# Changing a minibinder against a SnoaL-like domain-containing protein

The target is a SnoaL-like domain-containing protein: MNNQLEQNKINAIAFYKTMFDGEPEKAIKLYVGDEYRQHNPMVADGKAGIIEYFTRMKKEYPIKEVKFVRAIAQGDLVAMHTHQIWGEPDNKEYVTMDFFRFDENNKIVEHWDSIQEVIKNTKSGRTMY

The starting binder is: GKKVYIVFIDKDGDQTFVVIDDVSDEMVDGLLNLIKELLEDYDYYFVDDDDDNTVYILAFKKS

Predicted starting complex, target first:
């Protein structure tokens, strides 16, 4: 049980990094189980949907970076807080809040997120990450 | 202190773990700097979960 939670966190991070490196088929092979249920409205359901999405993203934003601000694991879920720098052409940055659901083999089977574009001047004076 | 996971991930996705218990905040900073110098062949990511008192350093072998 304790090793499962840590392994789920590690695999969520590794999945995200591999996707951002532009290797979506590798990410699916290594870190996704029998299904990939998607709740992001801009991504089609299933493994093919997330591969299509990140393949398009690689073409539009070939040099992008994800930073992992924090991660929490409990049960079969990992909650992830990321800061993403998408680079050229528009240099937009985003904060995401994600949940990943894992199977018993530490593989992702379901994903939810909320994505917000970074605003530098905040009322609190703090960053969004 | 903190529990530190250093996870080496090769091109095939195989993971090798180093786990260090009871690491002070000063030593975490020292480990990160050492890893940056020694692992030029790796991309690394640092994740600090203050609530979980755990630090993850994931080192991905560059292609």
């Amino acid at each position: 049980m304790n090793n499962q939670l840590e392994q789920n966190k590690i695999n969520a991070i590794a999945f995200y990094k591999t996707m951002f490196d532009g290797e979506p088929e590798k990410a699916i092979k290594l870190y996704v189980g029998d299904e990939y249920r998607q709740h992001n409205p801009m991504v089609a359901d299933g493994k093919a949907g997330i591969i299509e999405y990140f393949t398009r993203m690689k073409k539009e934003y070939p040099i992008k970076e994800v930073k992992f601000v924090r991660a929490i694991a409990q049960g079969d879920l990992v909650a992830m807080h990321t800061h993403q720098i998408w680079g050229e052409p528009d240099n937009k940055e985003y904060v995401t809040m994600d949940f990943f659901r894992f199977d018993e083999n530490n593989k992702i089977v379901e994903h939810w997120d909320s994505i917000q574009e970074v605003i530098k001047n905040t009322k609190s004076g703090r960053t969004m990450y | 202190g903190k529990k530190v996971y250093i996870v080496f991930i090769d091109k095939d996705g195989d993971q090798t773990f180093v786990v260090i218990d009871d690491v002070s905040d000063e030593m975490v900073d020292g480990l990160l700097n050492l890893i940056k110098e020694l692992l030029e062949d790796y991309d690394y990511y640092f994740v600090d979960d203050d609530d979980d008192n755990t630090v993850y350093i994931l080192a991905f072998k560059k292609s």

All structures here are computed, and each change in binding reflects a prediction model's assessment of the interface rather than a measurement.

## Glutamine 15 to isoleucine, phenylalanine 17 to asparagine, phenylalanine 46 to tryptophan

Q: How do these changes in binder strands 2 and 3 compare with the starting design, our first parent?

A: Predicted binding is sharply reduced. In the parent, Gln15 hydrogen-bonds to target Gln7 and Asn11, Phe17 rests on target Ile10, and Phe46 grazes target Phe68. The mutant cannot be placed reliably, perhaps because polar and oily side chains now face mismatched partners.

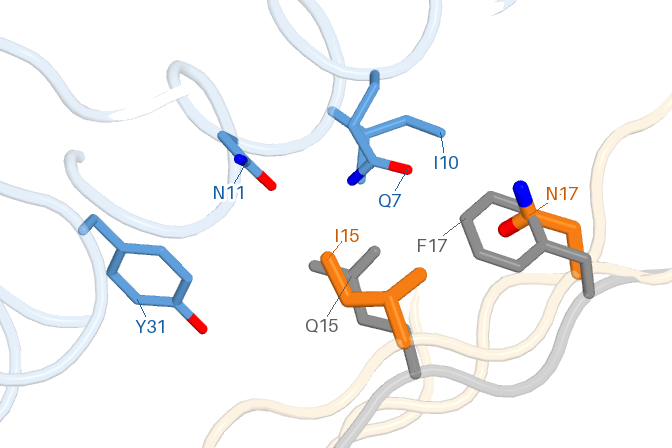
Glutamine 15 to isoleucine and phenylalanine 17 to asparagine, with old side chains gray, new ones orange, and target Gln7, Ile10 and Asn11 blue. Only one of the repeated predictions is pictured each time, with dashes for its possible hydrogen bonds; the description keeps to bonds found in a majority of the models.

## Lysine 11 to asparagine, aspartate 12 to phenylalanine

Q: What happens when a binder loop loses two charges?

A: Predicted binding is improved, and this mutant becomes the parent. Position 11 gives up a backbone hydrogen bond to target Lys26, while position 12 still only brushes target Leu30.

The gain may arise farther away. Binder Tyr45 and Asp49 now hydrogen-bond to the backbone of target Val66 and Ala71, respectively. Asp49 loses its salt bridge to target Lys9, but binder Asp51 forms one with target Arg70.

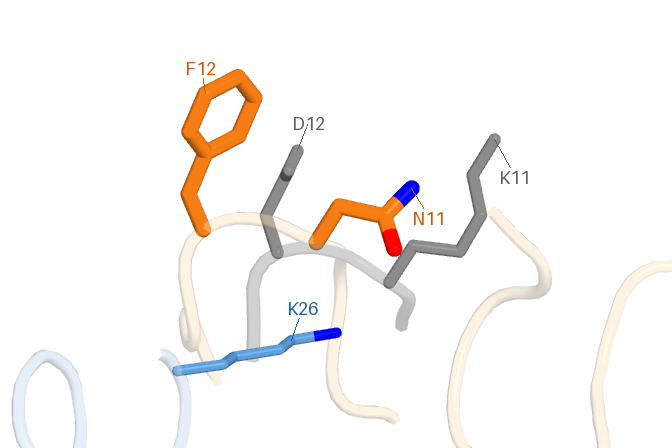
Lysine 11 to asparagine and aspartate 12 to phenylalanine, with target Lys26.

## Tyrosine 5 to lysine, phenylalanine 12 to aspartate, glutamine 15 to proline

Q: How does changing the first two strands and their connecting loop fare?

A: Predicted binding is greatly reduced. Lys5 gains a salt bridge to target Glu6, but Pro15 cannot make glutamine's hydrogen bonds and may distort its strand. The binder shifts, losing its bonds to target Arg70 and Ala71.

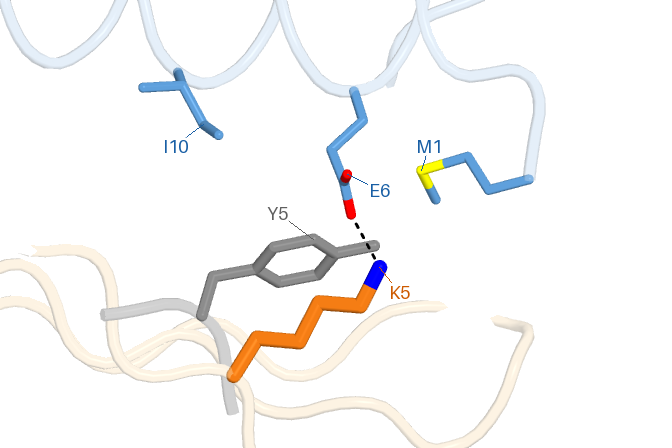
Tyrosine 5 to lysine, with target Met1, Glu6 and Ile10.

## Tyrosine 5 to alanine, phenylalanine 17 to valine, aspartate 49 to alanine

Q: What do three smaller side chains do?

A: They reduce predicted binding. Tyr5 and Phe17 together cover target Met1, Glu6 and Ile10, which their replacements seem too short to reach. Ala49 loses the hydrogen bond to target Ala71, and the binder changes position.

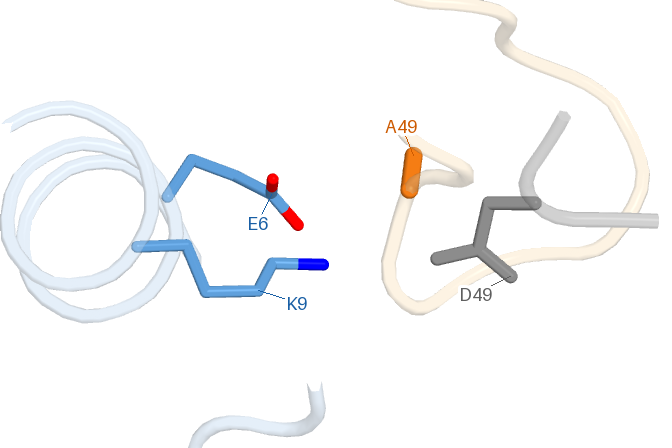
Aspartate 49 to alanine near target Glu6 and Lys9, with the old binder overlaid on the new pose.

## Aspartate 29 to glutamine, aspartate 49 to valine, asparagine 53 to leucine

Q: What about changes spread across the helix and strands 3 and 4?

A: Predicted binding is essentially unchanged, so the parent stays. Positions 29 and 53 make no lasting target contact in either design. Val49 loses the hydrogen bond to target Ala71, and salt bridges to target Arg70 and Lys9 disappear. Relief of repulsion between binder Asp52 and target Glu6 may compensate.

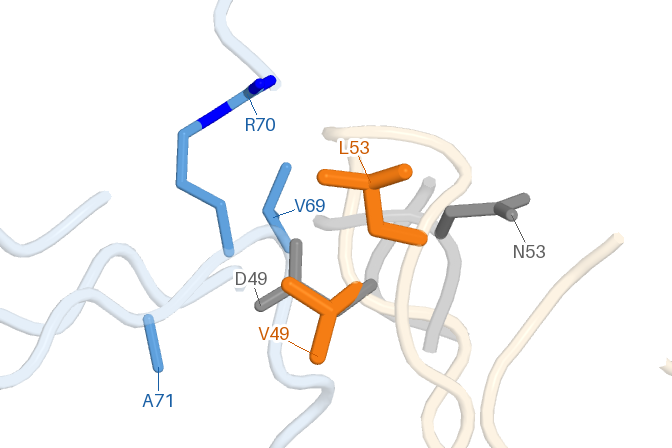
Aspartate 49 to valine and asparagine 53 to leucine, with target Val69, Arg70 and Ala71.

## Glycine 13 to aspartate

Q: What follows from adding a side chain here in strand 2?

A: Predicted binding is severely reduced. Gly13 lightly touches target Leu30, and with aspartate the model finds no convincing complex. The site may need glycine's small size or backbone freedom.

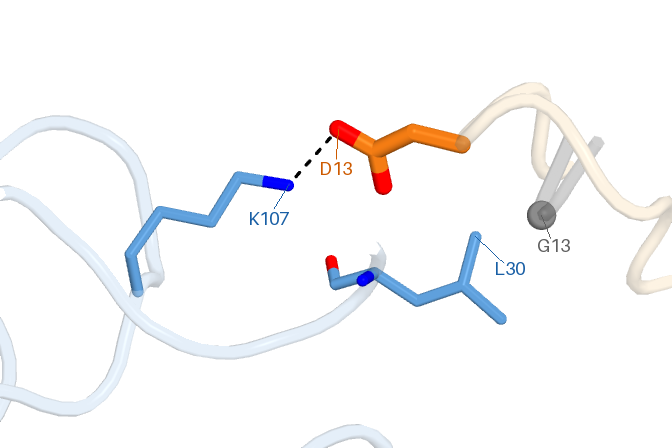
Glycine 13 to aspartate, with target Leu30 and Lys107.

## Aspartate 48 to asparagine

Q: How does a neutral side chain of similar shape do in strand 3?

A: It reduces predicted binding. A faint contact with target Val69 disappears, as do the binder's bonds to target Val66, Arg70 and Ala71, while Asp49 returns to target Lys9. Position 48 seems to influence how its neighbours sit.

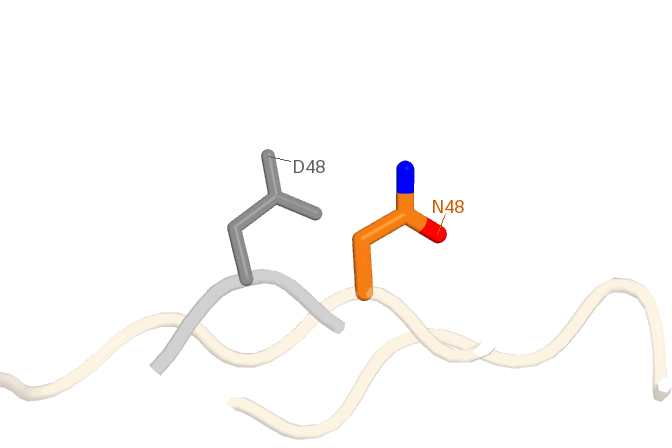
Aspartate 48 to asparagine, with no target residue close enough to draw.

## Tyrosine 5 to valine, phenylalanine 17 to tyrosine, phenylalanine 60 to histidine

Q: What if three of the binder's aromatic residues change together?

A: Predicted binding is strongly reduced, with no dependable placement. The parent's rings lie against target Met1, Glu6, Ile10, Ala14 and Lys17. Smaller or more polar replacements plausibly cover that surface less well.

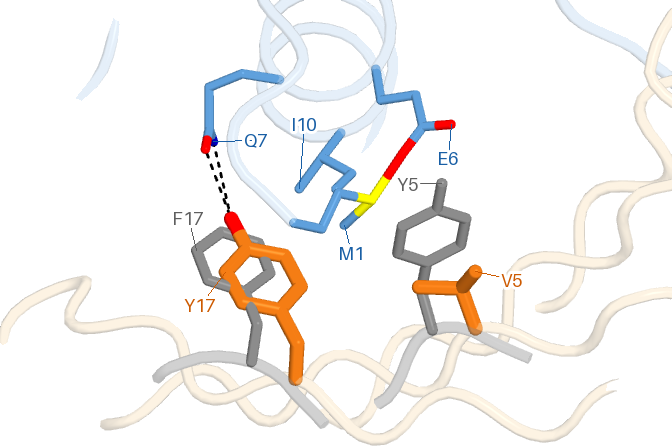
Phenylalanine 17 to tyrosine and tyrosine 5 to valine, with target Met1, Glu6, Gln7 and Ile10.

## Phenylalanine 17 to lysine, leucine 32 to valine

Q: How does a charge in strand 2 fare alongside a smaller helix residue?

A: The pair reduces predicted binding. Lys17 hydrogen-bonds to target Gln7, apparently a poor exchange for phenylalanine's packing against target Met1 and Ile10. Position 32 stays off the interface, though it could affect the fold.

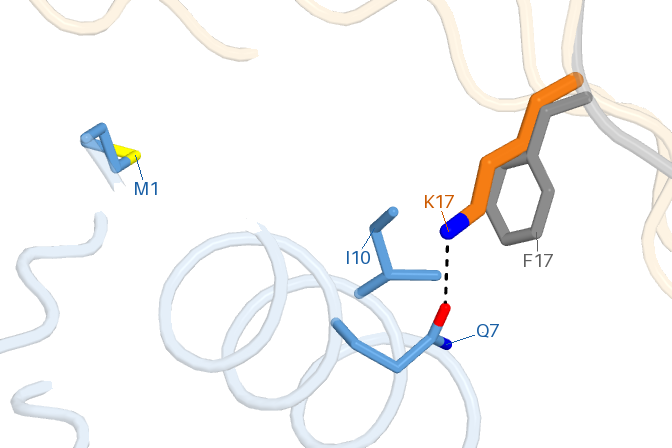
Phenylalanine 17 to lysine, with target Met1, Gln7 and Ile10.

## Glutamine 15 to alanine, tyrosine 56 to tryptophan

Q: What comes of shrinking one side chain and enlarging another?

A: Predicted binding is greatly reduced, and the binder's placement becomes uncertain. Alanine cannot reproduce the hydrogen bonds to target Gln7 and Asn11. Tryptophan may also crowd the spot where Tyr56 bonds to target Glu6 and meets Ile10 and Ile13.

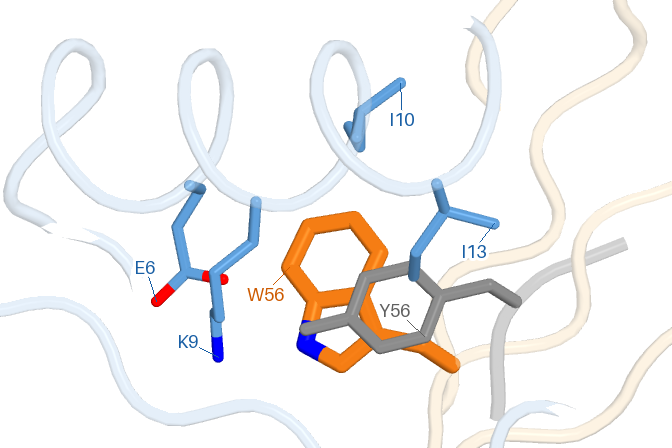
Tyrosine 56 to tryptophan, with target Glu6, Lys9, Ile10 and Ile13.

## Glycine 13 to leucine, valine 47 to isoleucine

Q: What does extra hydrophobic bulk in strands 2 and 3 do?

A: It sharply reduces predicted binding, leaving no trustworthy complex. Val47 already fits against target Ile13 and Phe68, so isoleucine may overfill that space. Leucine also echoes the aspartate result, suggesting little room at position 13, but the two changes cannot be separated.

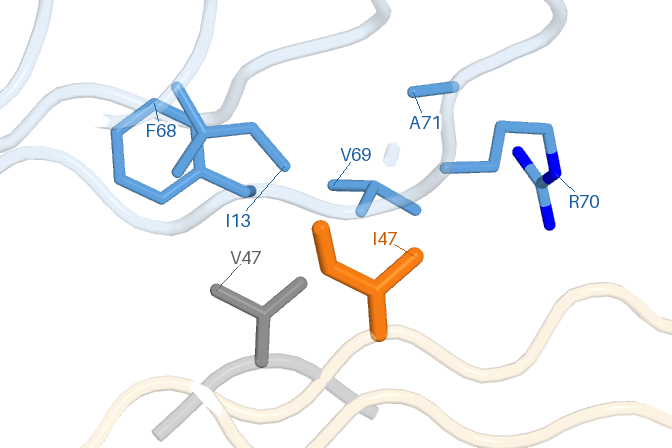
Valine 47 to isoleucine, with target Ile13 and Phe68 through Ala71.

## Isoleucine 9 to leucine, phenylalanine 17 to methionine, aspartate 48 to tyrosine

Q: How does one change in each of the first three strands turn out?

A: Predicted binding is reduced. Position 9 remains a light contact, Met17 only skims target Ile10, and Tyr48 finds no steady partner. As with Asn48, the binder's bonds to target Val66, Arg70 and Ala71 are lost.

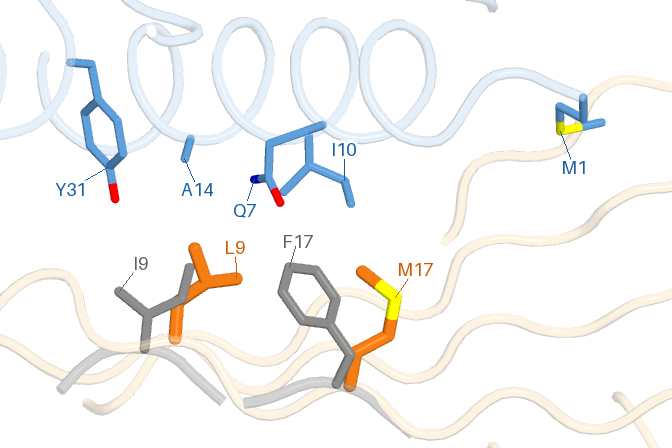
Phenylalanine 17 to methionine and isoleucine 9 to leucine, with target Met1, Ile10, Ala14 and Tyr31.

## Aspartate 49 to glycine, aspartate 51 to glutamate, phenylalanine 60 to serine

Q: What if the binder's acidic stretch changes along with strand 4?

A: Predicted binding is heavily reduced. All three positions disengage: 49 from target Arg70 and Ala71, 51 from Arg70, and 60 from Ala14 and Lys17. Since the Val49 mutant tolerates similar losses around Arg70, the missing Phe60 ring is a plausible contributor.

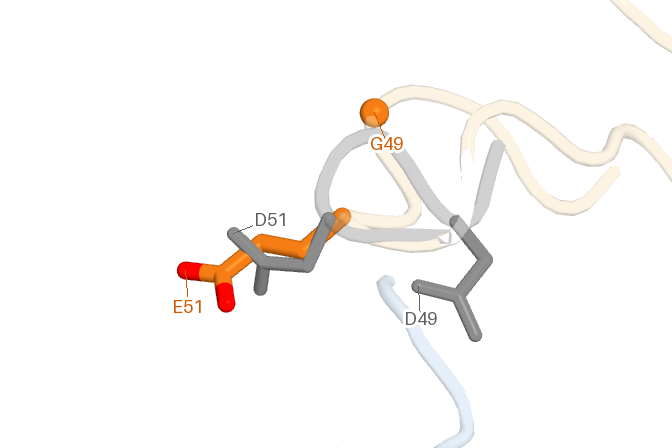
Aspartate 49 to glycine and aspartate 51 to glutamate, with the old binder overlaid on the new pose.

## Isoleucine 9 to methionine, valine 47 to glutamate

Q: How do two longer side chains, one of them charged, perform?

A: They greatly reduce predicted binding. Met9 makes fuller contact with target Ala14, while Glu47 still sits against target Ile13 and Phe68. Holding a charge against those oily residues probably costs it favorable contact with water.

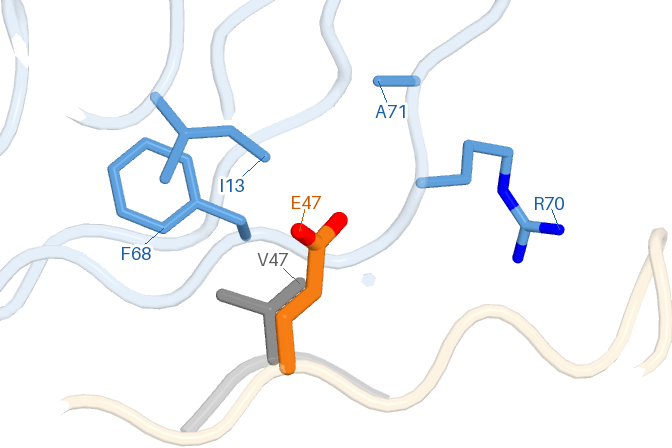
Valine 47 to glutamate, with target Ile13, Phe68, Arg70 and Ala71.

## Aspartate 48 to glutamate, tyrosine 56 to phenylalanine, leucine 58 to methionine

Q: What do three conservative changes in strands 3 and 4 bring?

A: Predicted binding is improved, making this the new parent. Glu48 forms a backbone-to-backbone hydrogen bond with target Ala71, the kind that pairs strands. Phe56 lacks tyrosine's hydrogen bond to target Glu6 but lies against Lys9 and Ile10. Position 58 moves from target Ile13 and Ala14 to Ile10 and Ile13.

Nearby, binder Val47 now leans on target Arg70, Asp50 takes over the Arg70 salt bridge from Asp51, and Asp49 pairs with target Lys9. This arrangement apparently outweighs the hydrogen bonds lost by binder Tyr45 and Asp49, though no single change can take the credit.

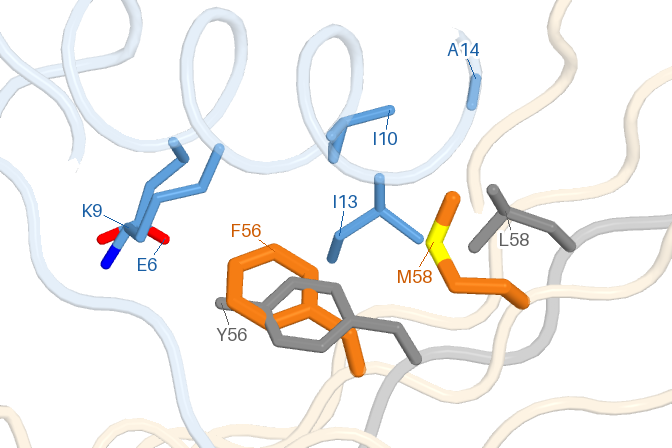
Tyrosine 56 to phenylalanine and leucine 58 to methionine, with target Glu6, Lys9, Ile10, Ile13 and Ala14.

## Aspartate 51 to glycine

Q: What is the effect of removing this loop side chain?

A: Predicted binding is improved, and the change is carried forward. In the parent, Asp51 merely grazes target Ile72. Gly51 has no stable contact, but binder Asp49 now settles against target Ala71. Glycine may ease the turn or relieve crowding among the loop's negative charges.

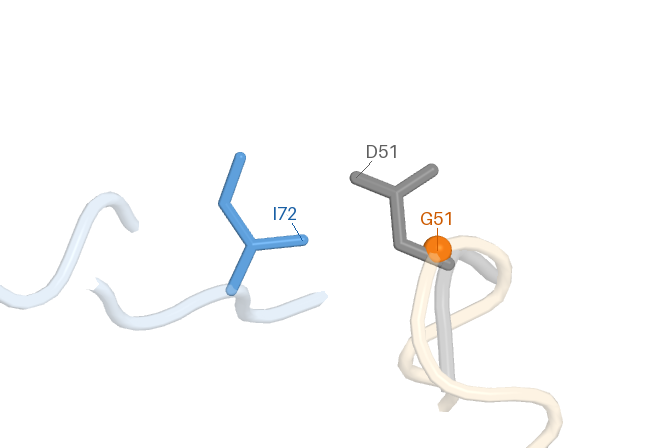
Aspartate 51 to glycine, with target Ile72.

## Phenylalanine 12 to glutamate, phenylalanine 46 to glutamine, phenylalanine 60 to tyrosine

Q: What if three phenylalanines become more polar residues?

A: Predicted binding is strongly reduced. Position 12 still brushes target Leu30, while Gln46 loses a slight contact with target Phe68. Tyr60 keeps target Lys17 but loses Ala14, whose nonpolar surface may not suit the added hydroxyl.

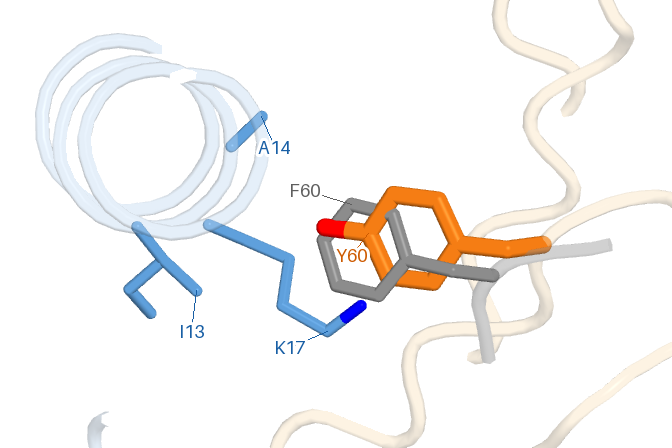
Phenylalanine 60 to tyrosine, with target Ile13, Ala14 and Lys17.

## Aspartate 50 to glutamate

Q: How does a longer acid do in the loop?

A: It reduces predicted binding. Both versions form a salt bridge with target Arg70, so the contacts do not explain the difference.

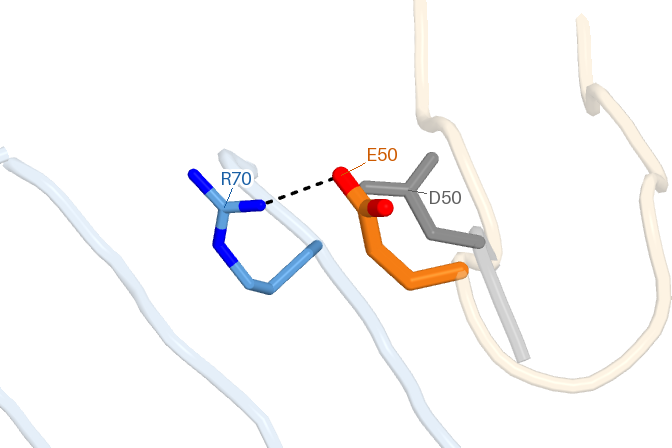
Aspartate 50 to glutamate, with target Arg70.

## Phenylalanine 46 to tyrosine

Q: What does a hydroxyl on this strand 3 ring do?

A: It leaves predicted binding about unchanged, and the parent is kept. Either ring only grazes target Phe68, which probably leaves room for the hydroxyl.

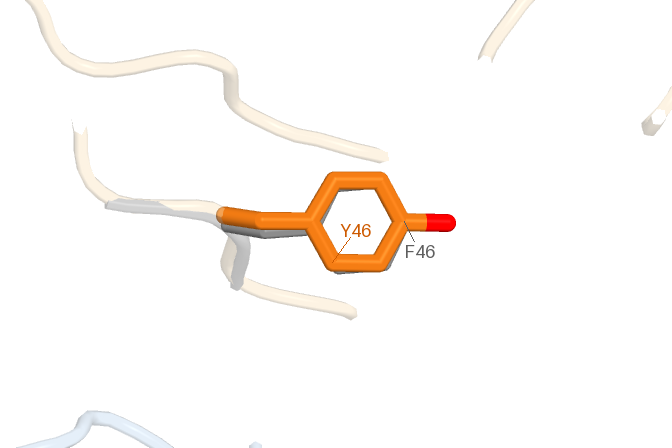
Phenylalanine 46 to tyrosine, with no target residue close enough to draw.

## What this target wants from a binder

The best design carries Asn11, Phe12, Glu48, Gly51, Phe56 and Met58. Its interface is modelled with confidence, and its predicted binding is greatly improved over the start.

Its sequence is: GKKVYIVFIDNFGDQTFVVIDDVSDEMVDGLLNLIKELLEDYDYYFVEDDGDNTVFIMAFKKS

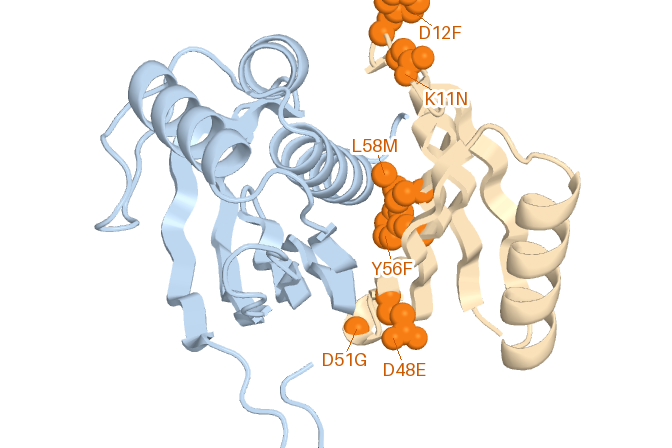
The final complex, with the target pale blue, the binder pale orange and side chains that differ from the start as orange spheres.

The predictions favor a largely hydrophobic sheet laid across the target helix bearing Ile10, Ile13 and Ala14. The binder supplies rings at Tyr5, Phe17, Tyr45, Phe56 and Phe60, with nonpolar Val7, Val47 and Met58 among them.

Around that patch, they favor specific polar contacts: binder Gln15 with target Gln7 and Asn11, the backbone of binder Glu48 with target Ala71, binder Asp49 and Asp52 with target Lys9, and binder Asp50 with target Arg70. Glycine is preferred at binder positions 13 and 51, the latter tested only once Asp50 holds Arg70.

Single changes in the binder argue against aspartate at 13, asparagine at 48 and glutamate at 50. With less certainty, combined changes argue against a charge at 47, tryptophan at 56, and replacing Tyr5, Gln15, Phe17 or Phe60. In these predictions, a new hydrogen bond or salt bridge is no guarantee of improvement when packing or other bonds are lost along with it.